Target, a bacterial DUF4327 domain-containing protein: MSVNTVPPIRYSLDVIQDEARQLVQKGLVSRQQPIYTLCQYIPAREWVCIECELEQCDFLLRDRIGDLIGREQWDND

Starting design, an 81-residue minibinder: SKKKRRPSPRSSPREWDLEDLEEQIELAGINLGEFLAELERSGLSLEEALRRWVEENGFPESAFKELYELLEAYLEKRRRS

Computed backbone of the complex, before any changes:
């Protein structure tokens, strides 16, 4: 049994959404790309946890990143 | 509305038209023309060619399953058209 300083098991949806928003803002992914393209910027062991959390929150990996982060509008409120 | 509606990612790719399938494949990072040329040149099955591509591009197994479904639907639709 190995003890880590941070419980690595659960990402909250909020954290996942924030990371995805940052990647979109940097232009590394786009709102139209599938969620699984995020895996290119996340360590593989963390990605497994993210997949589990997304599934529990009723997201599919093929959903659009824009569907995940919820704010896809173009400057209107 | 003046824009073509994109199909829902929750619908089956088998229901999408060719243009939508092509767009989604390229959005996932596959250069479709290059991939198809390599598929034909190599003589590999779709599964073998896609697994090679996924490994070369560092994608996880879960991405392979999604990409396989897209490419399978595309090839089936192209064959019928």
């Amino acid at each position: 049994m190995s003890v880590n300083t941070v419980p690595p098991i659960r990402y909250s949806l909020d954290v996942i959404q924030d990371e995805a928003r940052q990647l979109v803002q940097k232009g590394l992914v786009s709102r139209q790309q599938p969620i699984y393209t995020l895996c290119q910027y996340i360590p593989a062991r963390e990605w497994v946890c993210i997949e589990c959390e997304l599934e529990q929150c009723d997201f599919l990996l093929r959903d659009r990143i824009g569907d995940l982060i919820g704010r896809e509008q173009w400057d209107n409120d | 509305s003046k824009k073509k509606r994109r199909p829902s990612p929750r619908s089956s790719p088998r229901e999408w038209d060719l243009e939508d399938l092509e767009e989604q494949i390229e959005l996932a990072g596959i250069n479709l023309g290059e991939f198809l040329a390599e598929l034909e040149r190599s003589g590999l099955s779709l599964e073998e060619a896609l697994r090679r591509w996924v490994e070369e591009n560092g994608f996880p197994e879960s991405a392979f399953k999604e990409l396989y479904e897209l490419l399978e639907a595309y090839l089936e639709k192209r064959r019928r058209s």

The site comprised the target's helical residues Tyr36, Thr37, Cys39, Gln40, Trp47 and Glu51, and its loop residues Gln32 to Pro34 and Asp58 to Arg64. The starting binder met it with an N-terminal loop, helix 1, helix 4 and the loop preceding helix 4. All structures and effects on binding were computed, and none was measured.

## Variant 1: E55R

E55R ranked about the same as the starting design. Neither glutamate nor arginine at this position in binder helix 3 made lasting contact with the target, which probably explains why the charge reversal was tolerated.

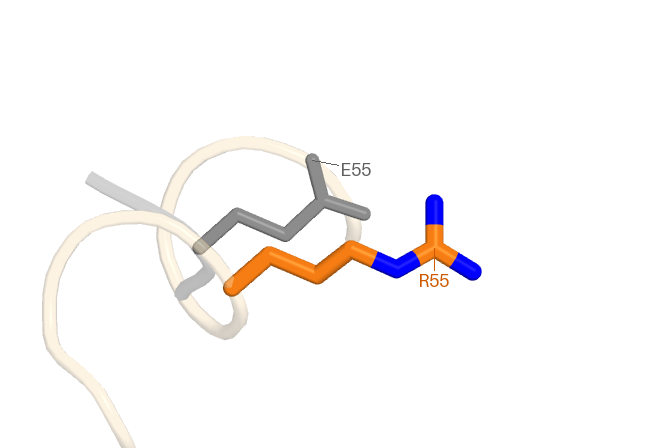
E55R, with no target residue near enough to draw; close-ups show the old side chain in gray, the new in orange and target residues in blue. These views use one predicted model apiece and draw its polar contacts as dashes; the text goes by what most predictions agree on, which may be fewer bonds.

## Variant 2: L27N

L27N was a poorer predicted binder. Leu27, in binder helix 1, had rested against target Gln32 and Gln33, with a backbone hydrogen bond to Gln33. With asparagine, the binder could not be placed reliably, suggesting that leucine's nonpolar bulk helped to seat the helix against these glutamines.

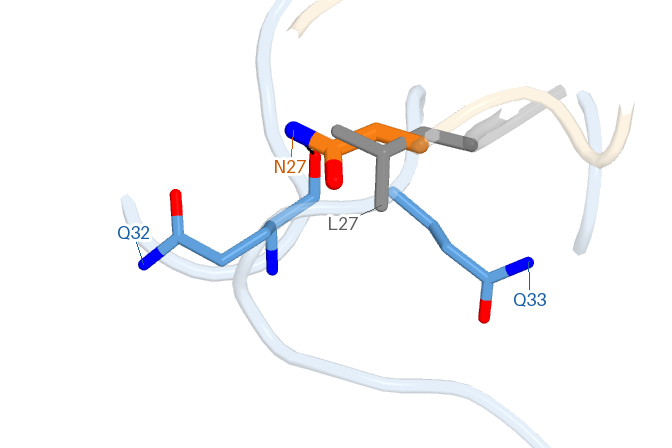
L27N with target Gln32 and Gln33.

## Variant 3: R6A

R6A left the ranking essentially unchanged. Arg6, in the binder's N-terminal loop, had lain against target Gln32 and hydrogen-bonded to it, whereas alanine only grazed target Arg64. The hydrogen bond therefore appeared dispensable.

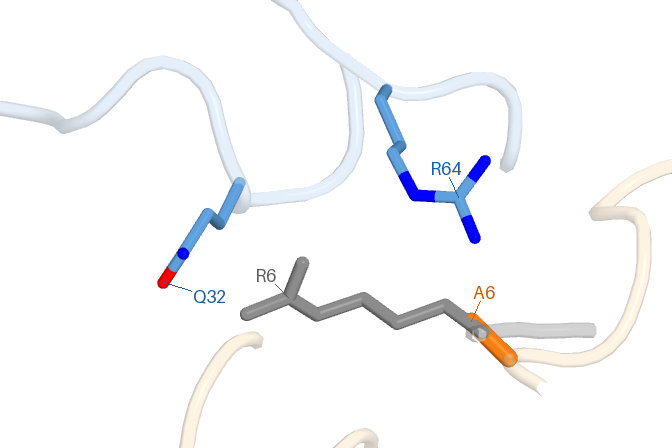
R6A with target Gln32 and Arg64.

## Variant 4: K3F

The predicted effect of K3F was neutral. Near the binder's N-terminus, neither lysine nor phenylalanine engaged the target consistently, so the aromatic ring apparently found no surface to settle on.

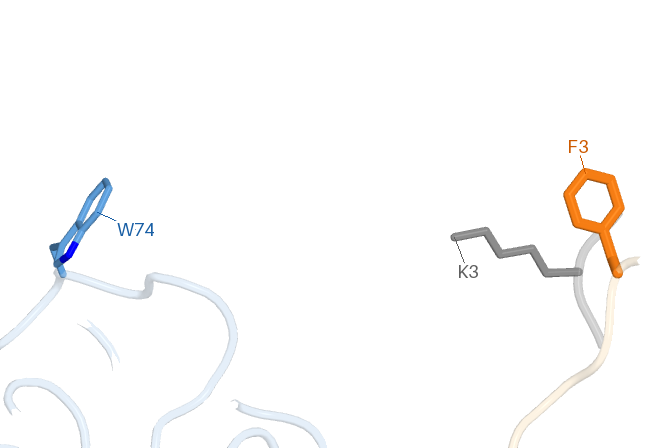
K3F with target Trp74.

## Variant 5: A63I

A63I performed on a par with the starting design in silico. Ala63, in binder helix 4, had contacted target Tyr36, and the larger isoleucine also reached Cys39 and Trp47. However, binder Phe59 lost its contact with Tyr36, so gain and loss may have cancelled.

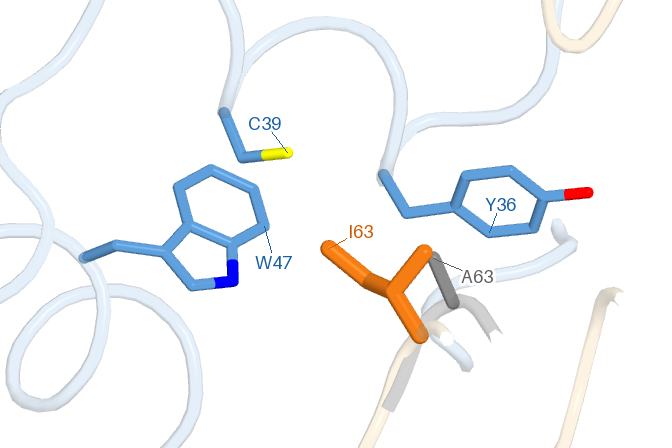
A63I with target Tyr36, Cys39 and Trp47.

## Variant 6: F59S

F59S was predicted to bind about as well as the starting design. Binder Phe59, in the loop before helix 4, had covered target Tyr36, Cys39 and Gln40, while serine merely brushed Cys39. The contacts did not explain why losing so much packing mattered so little.

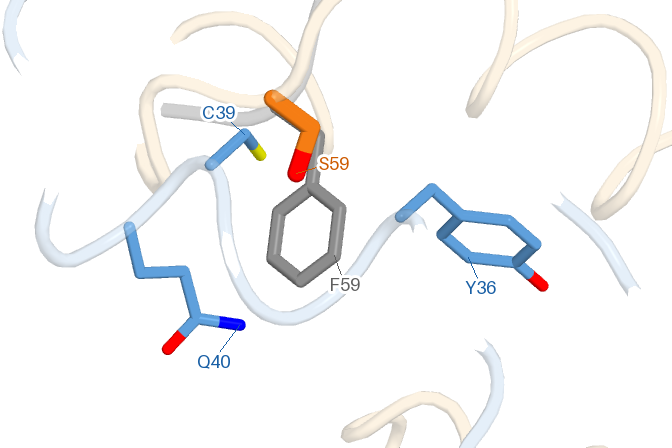
F59S with target Tyr36, Cys39 and Gln40.

## Variant 7: A28N

A28N ranked far worse. Ala28, in binder helix 1, had sat against the target's Tyr36, and the asparagine variant yielded no dependable model of the complex. A larger, polar side chain probably did not fit where a methyl group had.

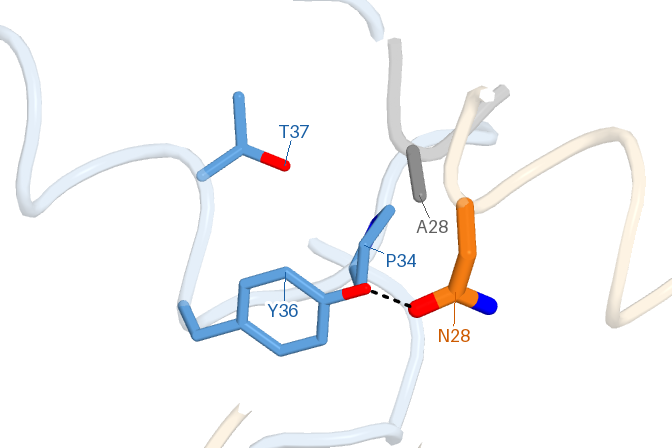
A28N with target Pro34, Tyr36 and Thr37.

## Variant 8: E66R

E66R had a large negative predicted effect. Glu66, in binder helix 4, had lain against target Tyr36 and Arg62; with arginine, the binding orientation became uncertain. A longer, positive side chain beside Arg62 could have caused both crowding and repulsion.

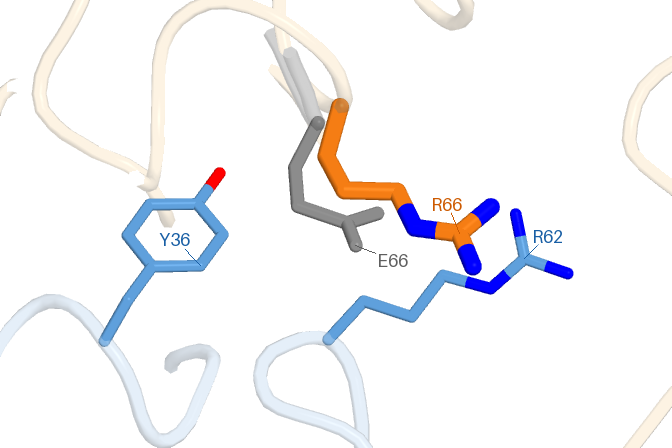
E66R laid onto the earlier design's pose, with target Tyr36 and Arg62.

## Variant 9: P7D

P7D underperformed in silico. Pro7, in the binder's N-terminal loop, had only skimmed target Arg64, and aspartate formed no stable contact despite its complementary charge. Binder Pro9 lost its packing against Arg64, although binder Phe59 gained contact with target Thr37. Removing the rigid proline may have loosened the loop. The starting design remained the best design so far.

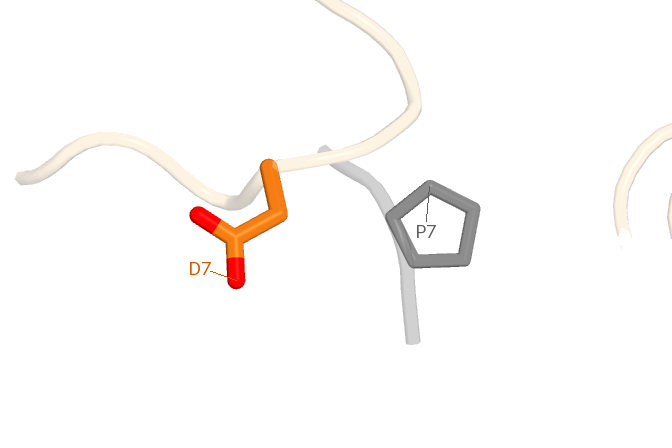
P7D, with no target residue near enough to draw.

## Variant 10: P13W

P13W was predicted to bind better. Pro13, in the same binder loop, had made only glancing contact with target Arg62, whereas tryptophan packed against it. A broad aromatic ring suits arginine's flat, charged end and aliphatic stem, which plausibly explained the gain. It came even though binder Arg6 now lay near the like-charged target Arg64. This variant became the best design so far.

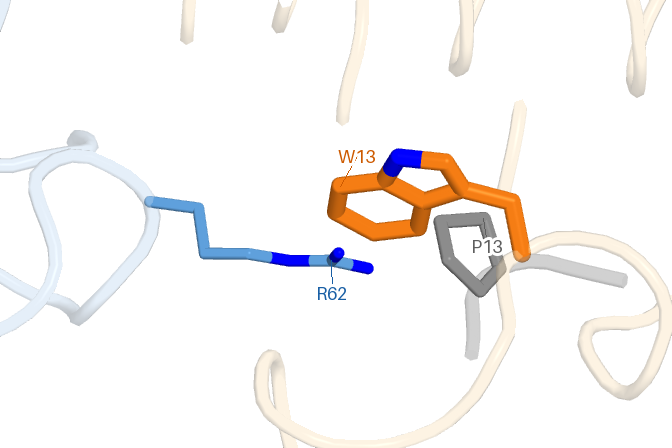
P13W with target Arg62.

## Variant 11: R6K

R6K ranked level with the best design so far and was not retained. Binder Arg6 had hydrogen-bonded to target Gln32 while sitting close to the positive Arg64; lysine kept neither interaction. As with R6A, the position seemed to contribute little overall.

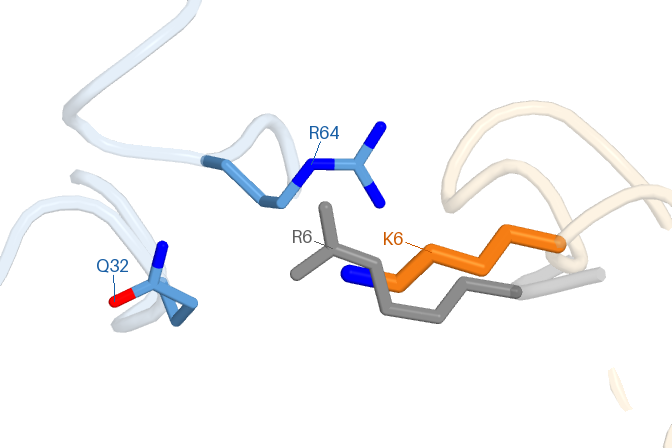
R6K with target Gln32 and Arg64.

## Variant 12: R10K, F59V and A63I

Together, R10K, F59V and A63I gave a much poorer predicted binder, with no trustworthy placement on the target. Arg10, in the binder's N-terminal loop, had hydrogen-bonded to the backbone of target Asp58, leaned on Leu60 and Asp63, and formed a salt bridge with Asp63. Lysine keeps the charge but offers fewer hydrogen-bonding options.

Binder Phe59 and Ala63 had both contacted target Tyr36. The earlier tolerance of F59S and A63I made R10K a plausible cause, but it was never tested alone, and neighbouring valine and isoleucine might also have fitted poorly together.

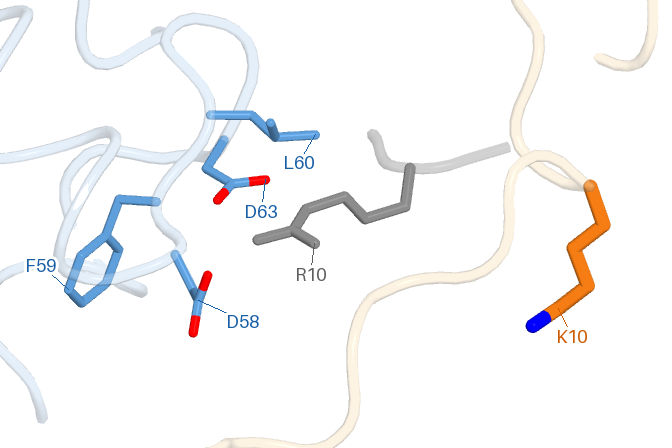
R10K laid onto the earlier design's pose, with target Asp58, Phe59, Leu60 and Asp63.

## Variant 13: P60T

P60T outperformed the best design so far in silico and replaced it. In the binder loop before helix 4, threonine preserved proline's packing against target Cys39 and Trp47. The new contacts arose nearby: binder Asn57 gained a backbone hydrogen bond to target Gln40, and binder Phe59 reached target Thr37. Releasing proline's backbone constraint may have let the loop settle more closely.

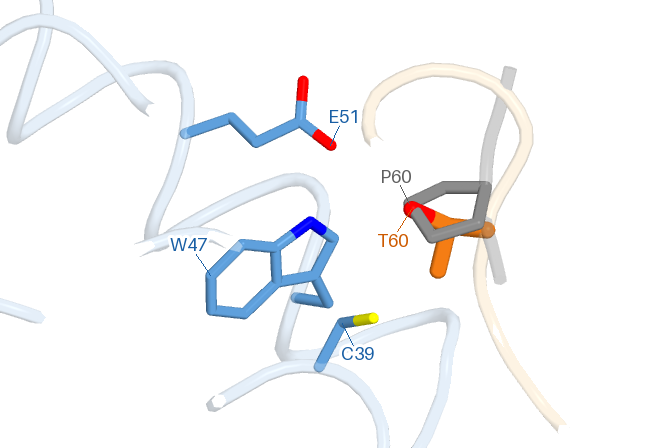
P60T with target Cys39, Trp47 and Glu51.

## Variant 14: A28Q

A28Q was predicted to bind far worse. Binder Ala28 now lay in light contact with target Pro34, Tyr36 and Thr37, and glutamine left the complex without a well-defined arrangement. Together with A28N, this suggested a tight space unsuited to larger polar side chains.

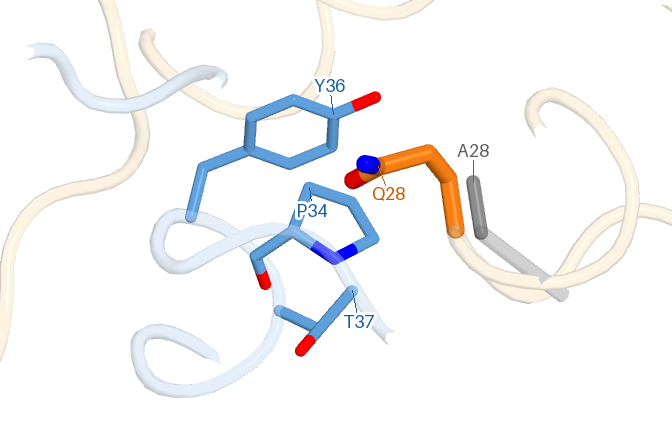
A28Q laid onto the earlier design's pose, with target Pro34, Tyr36 and Thr37.

## Variant 15: G58P

The predicted effect of G58P was negative. Both glycine and proline at this binder loop position only grazed target Cys39 and Gln40, but the adjacent binder Phe59 lost its contact with target Thr37. As with P60T, the result was consistent with proline restricting this loop unfavorably.

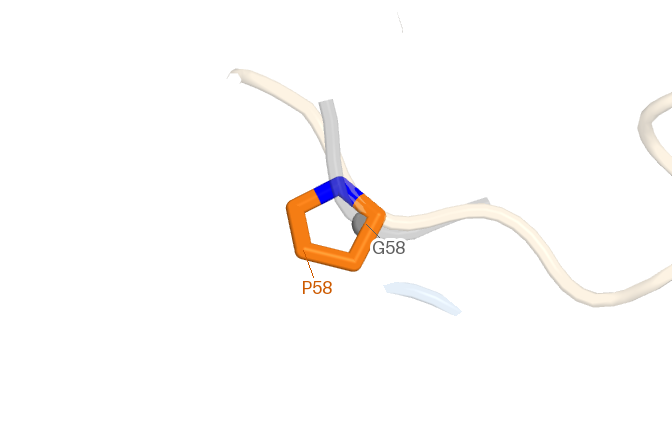
G58P, with no target residue near enough to draw.

## Variant 16: R5S, E15D and Q24M

Combining R5S, E15D and Q24M made no appreciable difference to the ranking, and none was carried forward. Binder loop positions 5 and 15 had no persistent target contact before or after. In binder helix 1, Met24 packed against target Pro34, which glutamine had only brushed. This nonpolar contact either added little or was offset by the other substitutions.

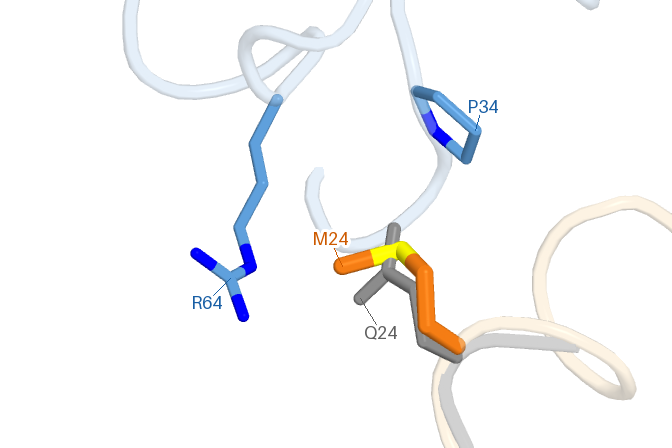
Q24M with target Pro34 and Arg64.

## Variant 17: E69M

E69M underperformed by a wide margin in silico. Glu69, in binder helix 4, had formed a salt bridge with target Arg62, which the uncharged methionine could not make, and no reliable complex was obtained. Like E66R, this suggested that acidic residues facing Arg62 helped to position the binder.

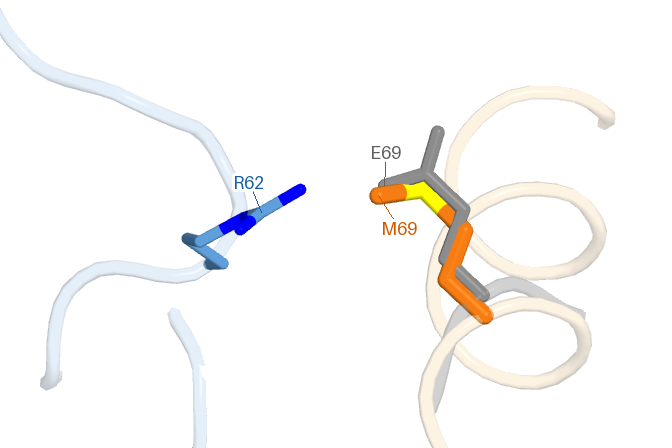
E69M laid onto the earlier design's pose, with target Arg62.

## Variant 18: Q24M, L39I and L67M

The variant with Q24M, L39I and L67M ranked better and became the best design so far. Binder Met24 again turned a marginal contact with target Pro34 into packing. Position 39, in binder helix 2, stayed clear of the target, while Met67 in helix 4 preserved leucine's contact with target Tyr36. Flexible methionines may have fitted these ring surfaces well, but no substitution was isolated, and Q24M had brought no net gain in variant 16.

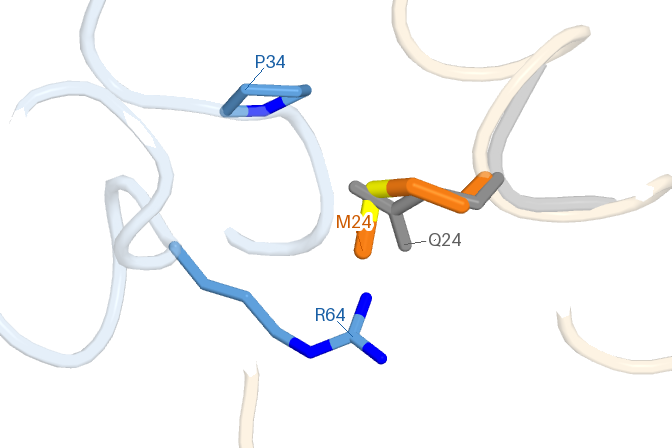
Q24M with target Pro34 and Arg64.

## Final design

The best design overall carried P13W, Q24M, L39I, P60T and L67M. It ranked far better than the starting design, and its interface was predicted with confidence.

Final sequence: SKKKRRPSPRSSWREWDLEDLEEMIELAGINLGEFLAEIERSGLSLEEALRRWVEENGFTESAFKEMYELLEAYLEKRRRS

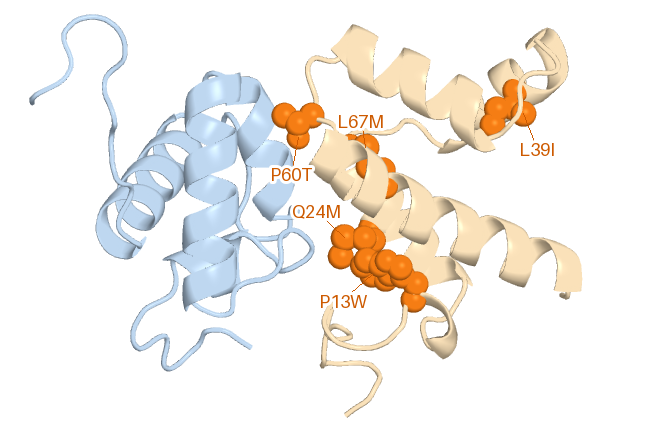
The final complex, with the target in pale blue, the binder in pale orange and side chains that differ from the start as orange spheres.

## What the predictions favored

Around target Tyr36, the predictions favored close packing by binder Ala28, Ala63, Glu66 and Met67. Position 28 appeared to need a small side chain, whereas position 63 accepted isoleucine as a single substitution. Nearby, leucine was preferred to asparagine at position 27, against target Gln32 and Gln33. Met24 covered target Pro34, although its separate benefit was unproven.

Around target Arg62, the predictions favored an aromatic tryptophan at binder position 13 and glutamates at 66 and 69, although neither glutamate kept a clear contact with Arg62 in the final model. Binder Pro9 made a backbone hydrogen bond to Arg62, and Pro7 may have steadied the same loop. Binder Arg10, bridging target Asp58 and Asp63, seemed prudent to keep.

Against target Cys39, Gln40 and Trp47, the favored binder loop had glycine at 58 and threonine at 60, flanked by hydrogen bonds from binder Asn57 to Gln40 and from binder Ser62 to Trp47 and Glu51. Binder positions 3, 6, 55 and 59 tolerated the single substitutions tried.

The predictions argued against larger polar residues at binder position 28, asparagine at 27, aspartate at 7, proline at 58 or 60, loss of either glutamate near target Arg62, and the combination of R10K, F59V and A63I.